# Side-chain swaps in an antibody against a TUDOR domain protein

Target: MTDGEKSLKKGDKVTWRSHGEDVHGTVQQKITKRTEAAGRTVAASPDDPQYRVKSDKSGRDAVHKPGALRHD

Starting antibody Fv: VH: EVKLDETGGGLVQPGRPMKLSCVASGFTFGKKLMNWVRQSPEKGLEWVAQITNPIDDYETYYSDSVKGRFTISRDDSKSSVYLQMNNLRAEDMGIYYCTSDGLNDEYWGQGTLVTVSA VL: DVVMTQTPLSLPVSLGDQASISCRSSQSLLSDLDITFLHWYLQKPGQSPKLLIYKVSNRFSGVPDRFSGSGSGTDFTLKISRVEAEDLGVYFCSQLLELPLTFGGGTKLEIK

A model of the two together, with the target as the first chain:
Amino acid sequence: MTDGEKSLKKGDKVTWRSHGEDVHGTVQQKITKRTEAAGRTVAASPDDPQYRVKSDKSGRDAVHKPGALRHD
Amino acid sequence: EVKLDETGGGLVQPGRPMKLSCVASGFTFGKKLMNWVRQSPEKGLEWVAQITNPIDDYETYYSDSVKGRFTISRDDSKSSVYLQMNNLRAEDMGIYYCTSDGLNDEYWGQGTLVTVSA
Amino acid sequence: DVVMTQTPLSLPVSLGDQASISCRSSQSLLSDLDITFLHWYLQKPGQSPKLLIYKVSNRFSGVPDRFSGSGSGTDFTLKISRVEAEDLGVYFCSQLLELPLTFGGGTKLEIK
């Protein structure tokens, strides 16, 4: 239906939860295949993509499904 | 010592169900991706199903040959993974292995034999 | 689906020989973050497959250094520098980049 509204792109500003706090950051990459990032295996696929994001403050990477990311 | 122990195989008639179990020990179970892989003389090694970890919301995936008939599940409190197989067919025959899949490791159980015969 | 093709199907050797096994994938196994998801396994007679080499060239725990893996993209090689009797069995490659996970057809290493 409104597929473009749920799609994230490199450079998009987002917010997610980490350790009970909101973290603000920037989308770095859409992940559509298995990979390893942020200390774990990321079981992504074209049908179940995930996004590598980078904290604006700490510069650390995280990987999240789109539903865990709020568009700023 | 890492151990994956599959049970539940045996002889079954076509169209009937069977449930396989796999109990893990010797490693941190809850972060692993878990798979079932089967082996037959005709088709060799063939991936059957995968269940992800809590971070990936326990998503499940199936080969096209079993989709709609098989269900993979896990119980992290028992370090166990399961494969419910419904409507078994002759082409499902083989040795079924449980595998754990981590960053720099992968473990296989000894396998459990599934024989499908009238 | 990614097709994995192994050659040779059978590899007779003498003890102490070098052995070389080829695995080719129908598409690149390089992930978005520069990890190549190609593993090698050994299935000894009467046993299940066991991980030998992960991510092209990394020996799994307990694997002797006479085993080495190499390659990139779509072409991969497993080498055994001096074959020992305990190395007998069937070697498989697999790709873990995409589902369905797929395996090569196997290479049977035999002592002639």

The target is the hypervirulence associated protein TUDOR domain-containing protein. The site runs mainly from Q29 to A43, across strands and loops, and takes in D48, Q50 and K65. Binder residues carry H: or L: for the heavy or light chain and are numbered sequentially along each; target residues have no prefix.

Every structure and outcome here is a computed prediction, and none is a measurement. Each candidate is built from, and compared with, the best design so far.

## H:D56T

H:D56 in CDR-H2 forms a salt bridge with R40 and hydrogen bonds with Q50, K65 and the A43 backbone. Threonine is computed to be unfavorable. The model cannot place this complex reliably, perhaps because a neutral side chain cannot replace the carboxylate in that network.

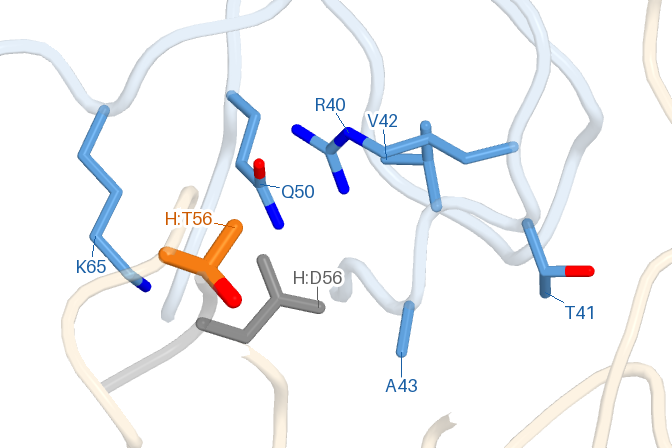
H:D56T near R40, A43, Q50 and K65, with the old side chain gray, the new one orange and target residues blue. These views use one predicted model apiece and draw its polar contacts as dashes; some don't hold up in repeat predictions, and the text doesn't count them.

## H:L103N

H:L103 in CDR-H3 rests against E36, R40 and T41. The swap to asparagine is computed to be about neutral. The amide keeps E36 and hydrogen-bonds to the T41 side chain and backbone, which may offset the lost packing. Leucine stays.

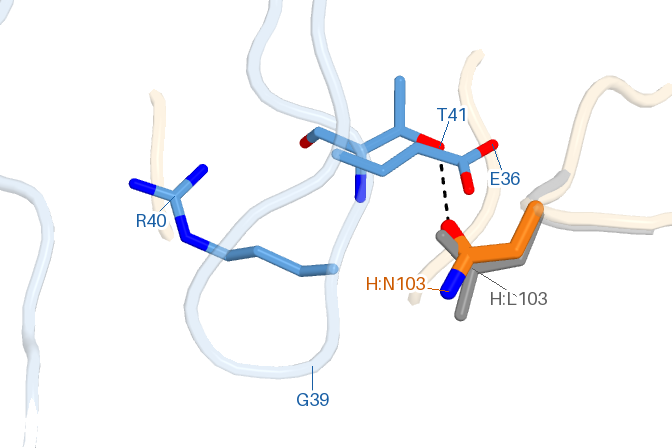
H:L103N with E36, R40 and T41.

## L:L96E

L:L96 in CDR-L3 lies against R34. Glutamate here is computed to be unfavorable, and the binding arrangement becomes uncertain. Although an acid might pair with arginine, this position may need a nonpolar surface.

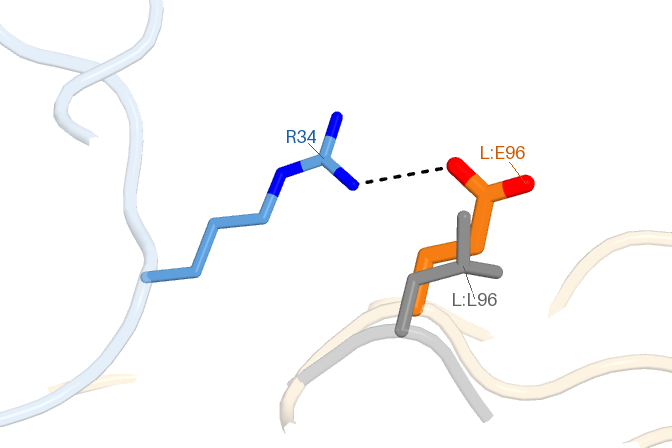
L:L96E beside R34.

## H:L33I

H:L33 in CDR-H1 contacts T41 and A43. With isoleucine, the computed outcome is essentially unchanged. T41 remains in contact while A43 does not, suggesting that the latter matters little. Leucine is retained.

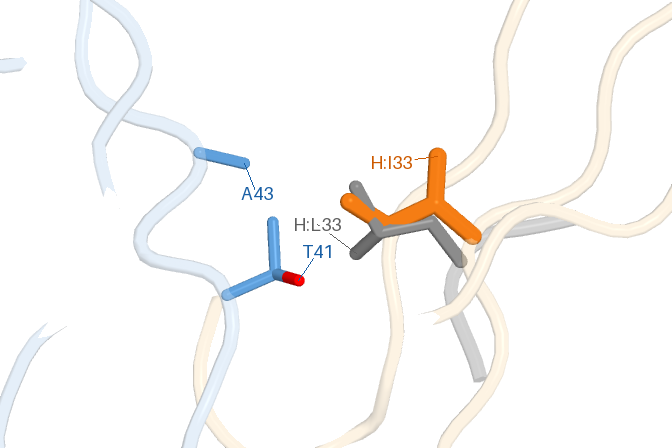
H:L33I with T41 and A43.

## H:L103F

Phenylalanine now replaces the leucine that meets E36, R40 and T41. This is computed to be unfavorable. No dependable model of the complex emerges; since the similarly sized asparagine can stand in for leucine, the ring may be too bulky.

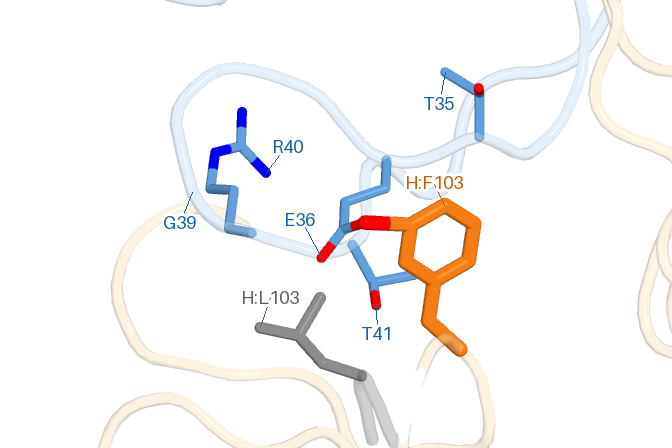
H:L103F among E36, G39, R40 and T41.

## H:I55P

H:I55 in CDR-H2 leans on R40. Proline is computed to be favorable and enters the best design so far. It still touches R40, while H:L33 loses A43. The contacts do not explain the gain, but proline may steady the loop next to H:D56.

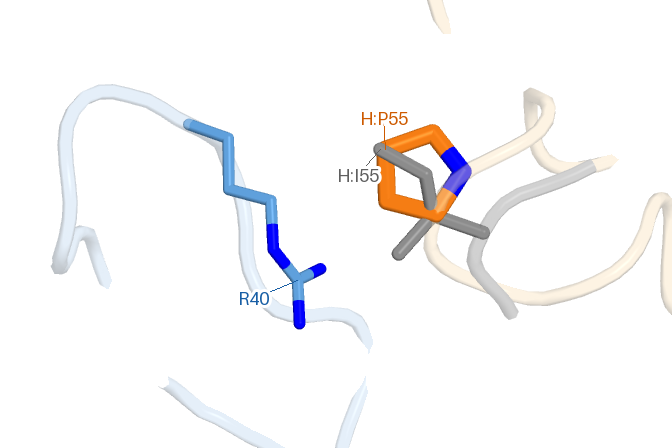
H:I55P beside R40.

## H:D101E

H:D101 in CDR-H3 makes a salt bridge with R34. Lengthening it to glutamate is computed to be unfavorable. The bridge survives, and the L:L96 backbone gains a hydrogen bond to R34, so the contacts give no clear cause. The longer side chain may fit less comfortably.

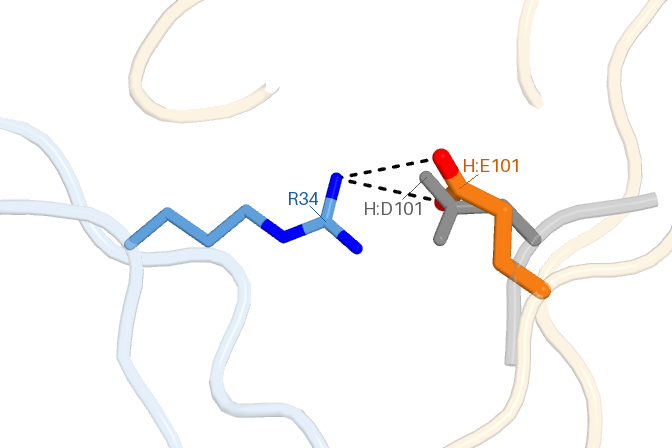
H:D101E with R34.

## H:E59D

H:E59 in CDR-H2 pairs with K65 but also sits near the negatively charged D48. Aspartate is computed to be favorable, and the swap is carried forward. The K65 bridge persists without the close approach to D48, so the shorter acid probably relieves repulsion. Elsewhere, L:L33 gains packing against T35.

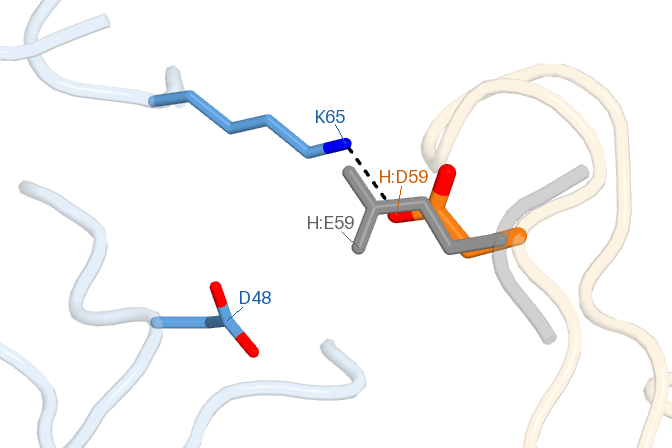
H:E59D with D48 and K65.

## L:I35E

L:I35 in CDR-L1 sits against E36. The candidate with glutamate is computed to be unfavorable. It puts like charges together, and both L:F37 and L:L96 lose their packing on R34. Repulsion probably unsettles the neighborhood.

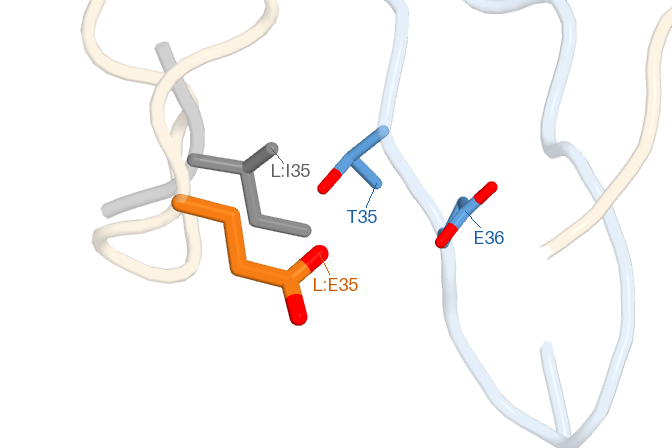
L:I35E with T35 and E36.

## L:D32Q

L:D32 in CDR-L1 hydrogen-bonds to the backbone of T32 and K33, and through its own backbone to Q29. Glutamine is computed to be favorable and joins the best design so far. It gives up Q29 but keeps the other backbone bonds, adds bonds to the K30 backbone and T32 side chain, and touches I31. A longer amide that both donates and accepts hydrogen bonds seems well suited to this exposed backbone. Nearby, L:L33 trades Q29 for R52.

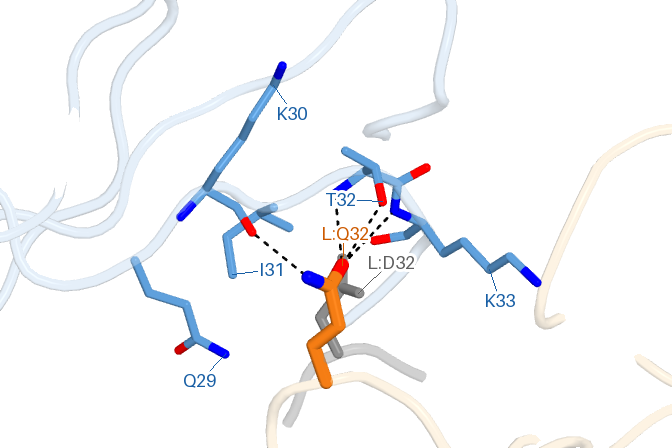
L:D32Q along Q29 to K33.

## H:P55L

Leucine replaces the proline that touches R40. The result is computed to be unfavorable, so proline remains. Leucine also reaches R40, though contacts shift elsewhere, with L:S31 losing T35. Since isoleucine, proline and leucine all meet R40, the preference plausibly reflects loop shape.

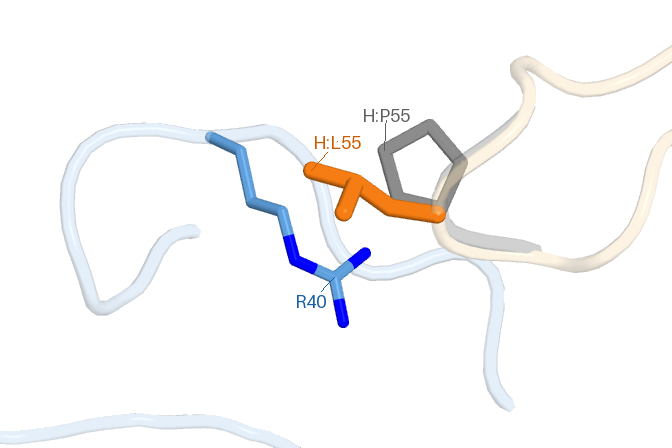
H:P55L beside R40.

## L:L97Y

L:L97 in CDR-L3 contacts K33 and shares a backbone-to-backbone hydrogen bond with R34. Tyrosine is computed to be strongly unfavorable. Both interactions remain, but H:Y61 loses its bond to D48, H:L103 leaves G39, and L:S31 no longer packs against T35. The ring may shift the whole fit, though these losses hardly explain so large a drop.

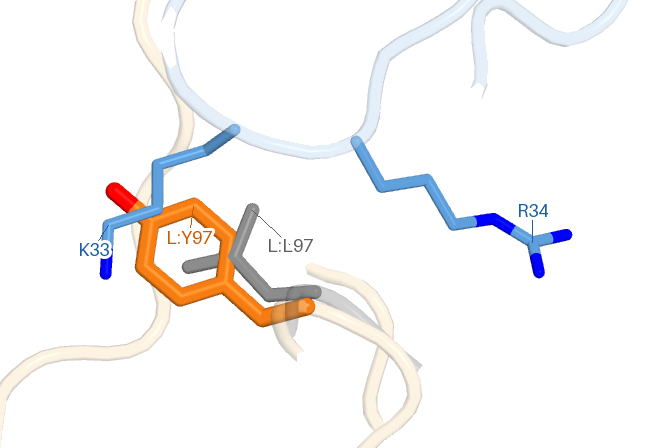
L:L97Y with K33 and R34.

## H:G102I

H:G102 in CDR-H3 only grazes R34, E36 and T41. Introducing isoleucine is computed to be highly unfavorable. It finds no lasting partner on the target, while L:L96 loses its packing on R34 and L:L97 on K33. Glycine probably permits a close approach or a backbone shape that a branched side chain cannot.

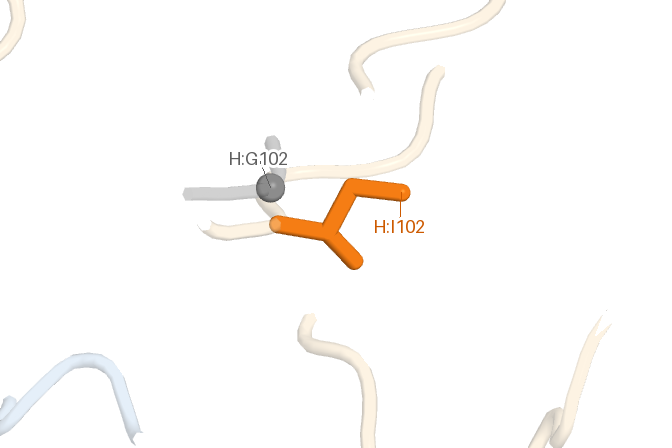
Close-up of H:G102I, with no target residue near enough to be drawn.

## H:L33F

H:L33 now contacts only T41. Phenylalanine makes little computed difference and is not adopted. It reaches A43 too, and the H:L103 backbone gains bonds to E36 and T41, but contacts with D48 and G39 are lost elsewhere. This position appears tolerant of different hydrophobic shapes.

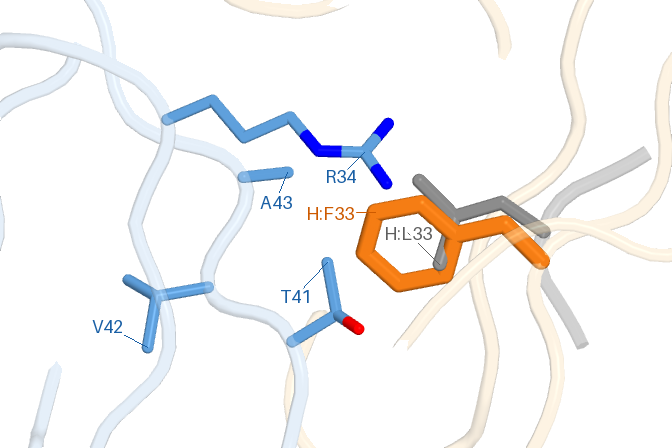
H:L33F near R34, T41, V42 and A43.

## L:L33P

L:L33 in CDR-L1 lies against T35 and R52. Proline at this position is computed to be unfavorable. It merely brushes T35 and E36, and L:S31 loses its hydrogen bond to T35. Shorter reach is a likely cause, possibly with altered loop geometry.

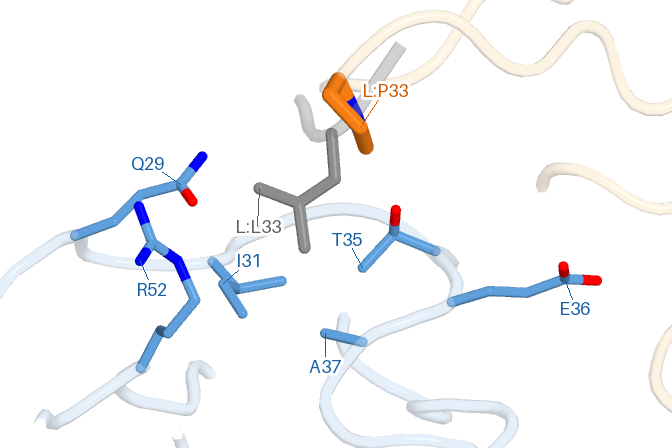
L:L33P near T35, E36 and R52.

## L:L33V

Valine replaces the same leucine, which spans T35 and R52. This swap is computed to be unfavorable. Valine makes only glancing contact with T35 and E36, and L:S31 comes away from T35. Together with proline, it suggests that leucine's length matters.

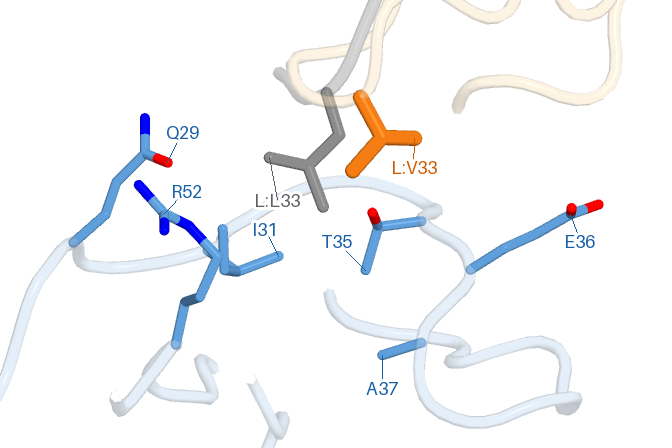
L:L33V near T35, E36 and R52.

## The resulting design

The best design overall carries H:I55P/H:E59D/L:D32Q. It is computed to be far more favorable than the start, and its interface is predicted with confidence.

Sequence: VH: EVKLDETGGGLVQPGRPMKLSCVASGFTFGKKLMNWVRQSPEKGLEWVAQITNPPDDYDTYYSDSVKGRFTISRDDSKSSVYLQMNNLRAEDMGIYYCTSDGLNDEYWGQGTLVTVSA VL: DVVMTQTPLSLPVSLGDQASISCRSSQSLLSQLDITFLHWYLQKPGQSPKLLIYKVSNRFSGVPDRFSGSGSGTDFTLKISRVEAEDLGVYFCSQLLELPLTFGGGTKLEIK

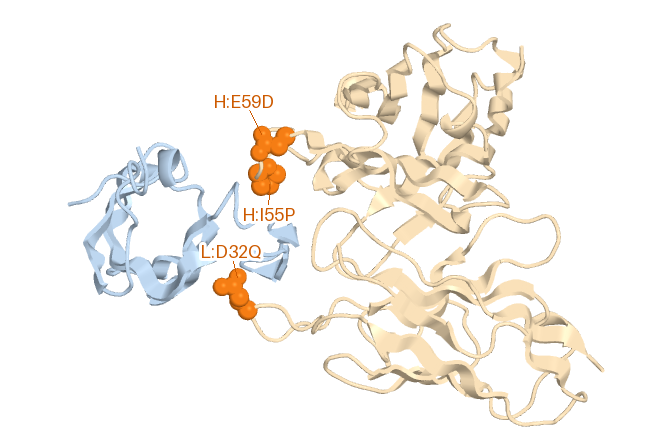
The whole final complex, with the target pale blue, the binder pale orange and the changed side chains as orange spheres.

## What this target wants

The predictions favor short acids facing the target's basic residues: H:D56 at R40, H:D59 at K65 and H:D101 at R34. H:D57 with K65, L:E98 with K33 and L:K55 with E36 complete the modelled salt bridges, although these positions were not varied.

They also favor glutamine at L:32 to meet the K30 to K33 backbone, proline at H:55 and glycine at H:102. Aliphatic side chains are preferred at L:L33, L:I35, L:L96 and L:L97, which pack along K33 to E36. There is more freedom at H:33, which accepts leucine, isoleucine or phenylalanine, and at H:103, which accepts leucine or asparagine.

The predictions argue against crowding acids next to E36 or D48, charging L:96, removing the charge at H:56, shortening L:33, and adding bulk at H:102, H:103 or L:97.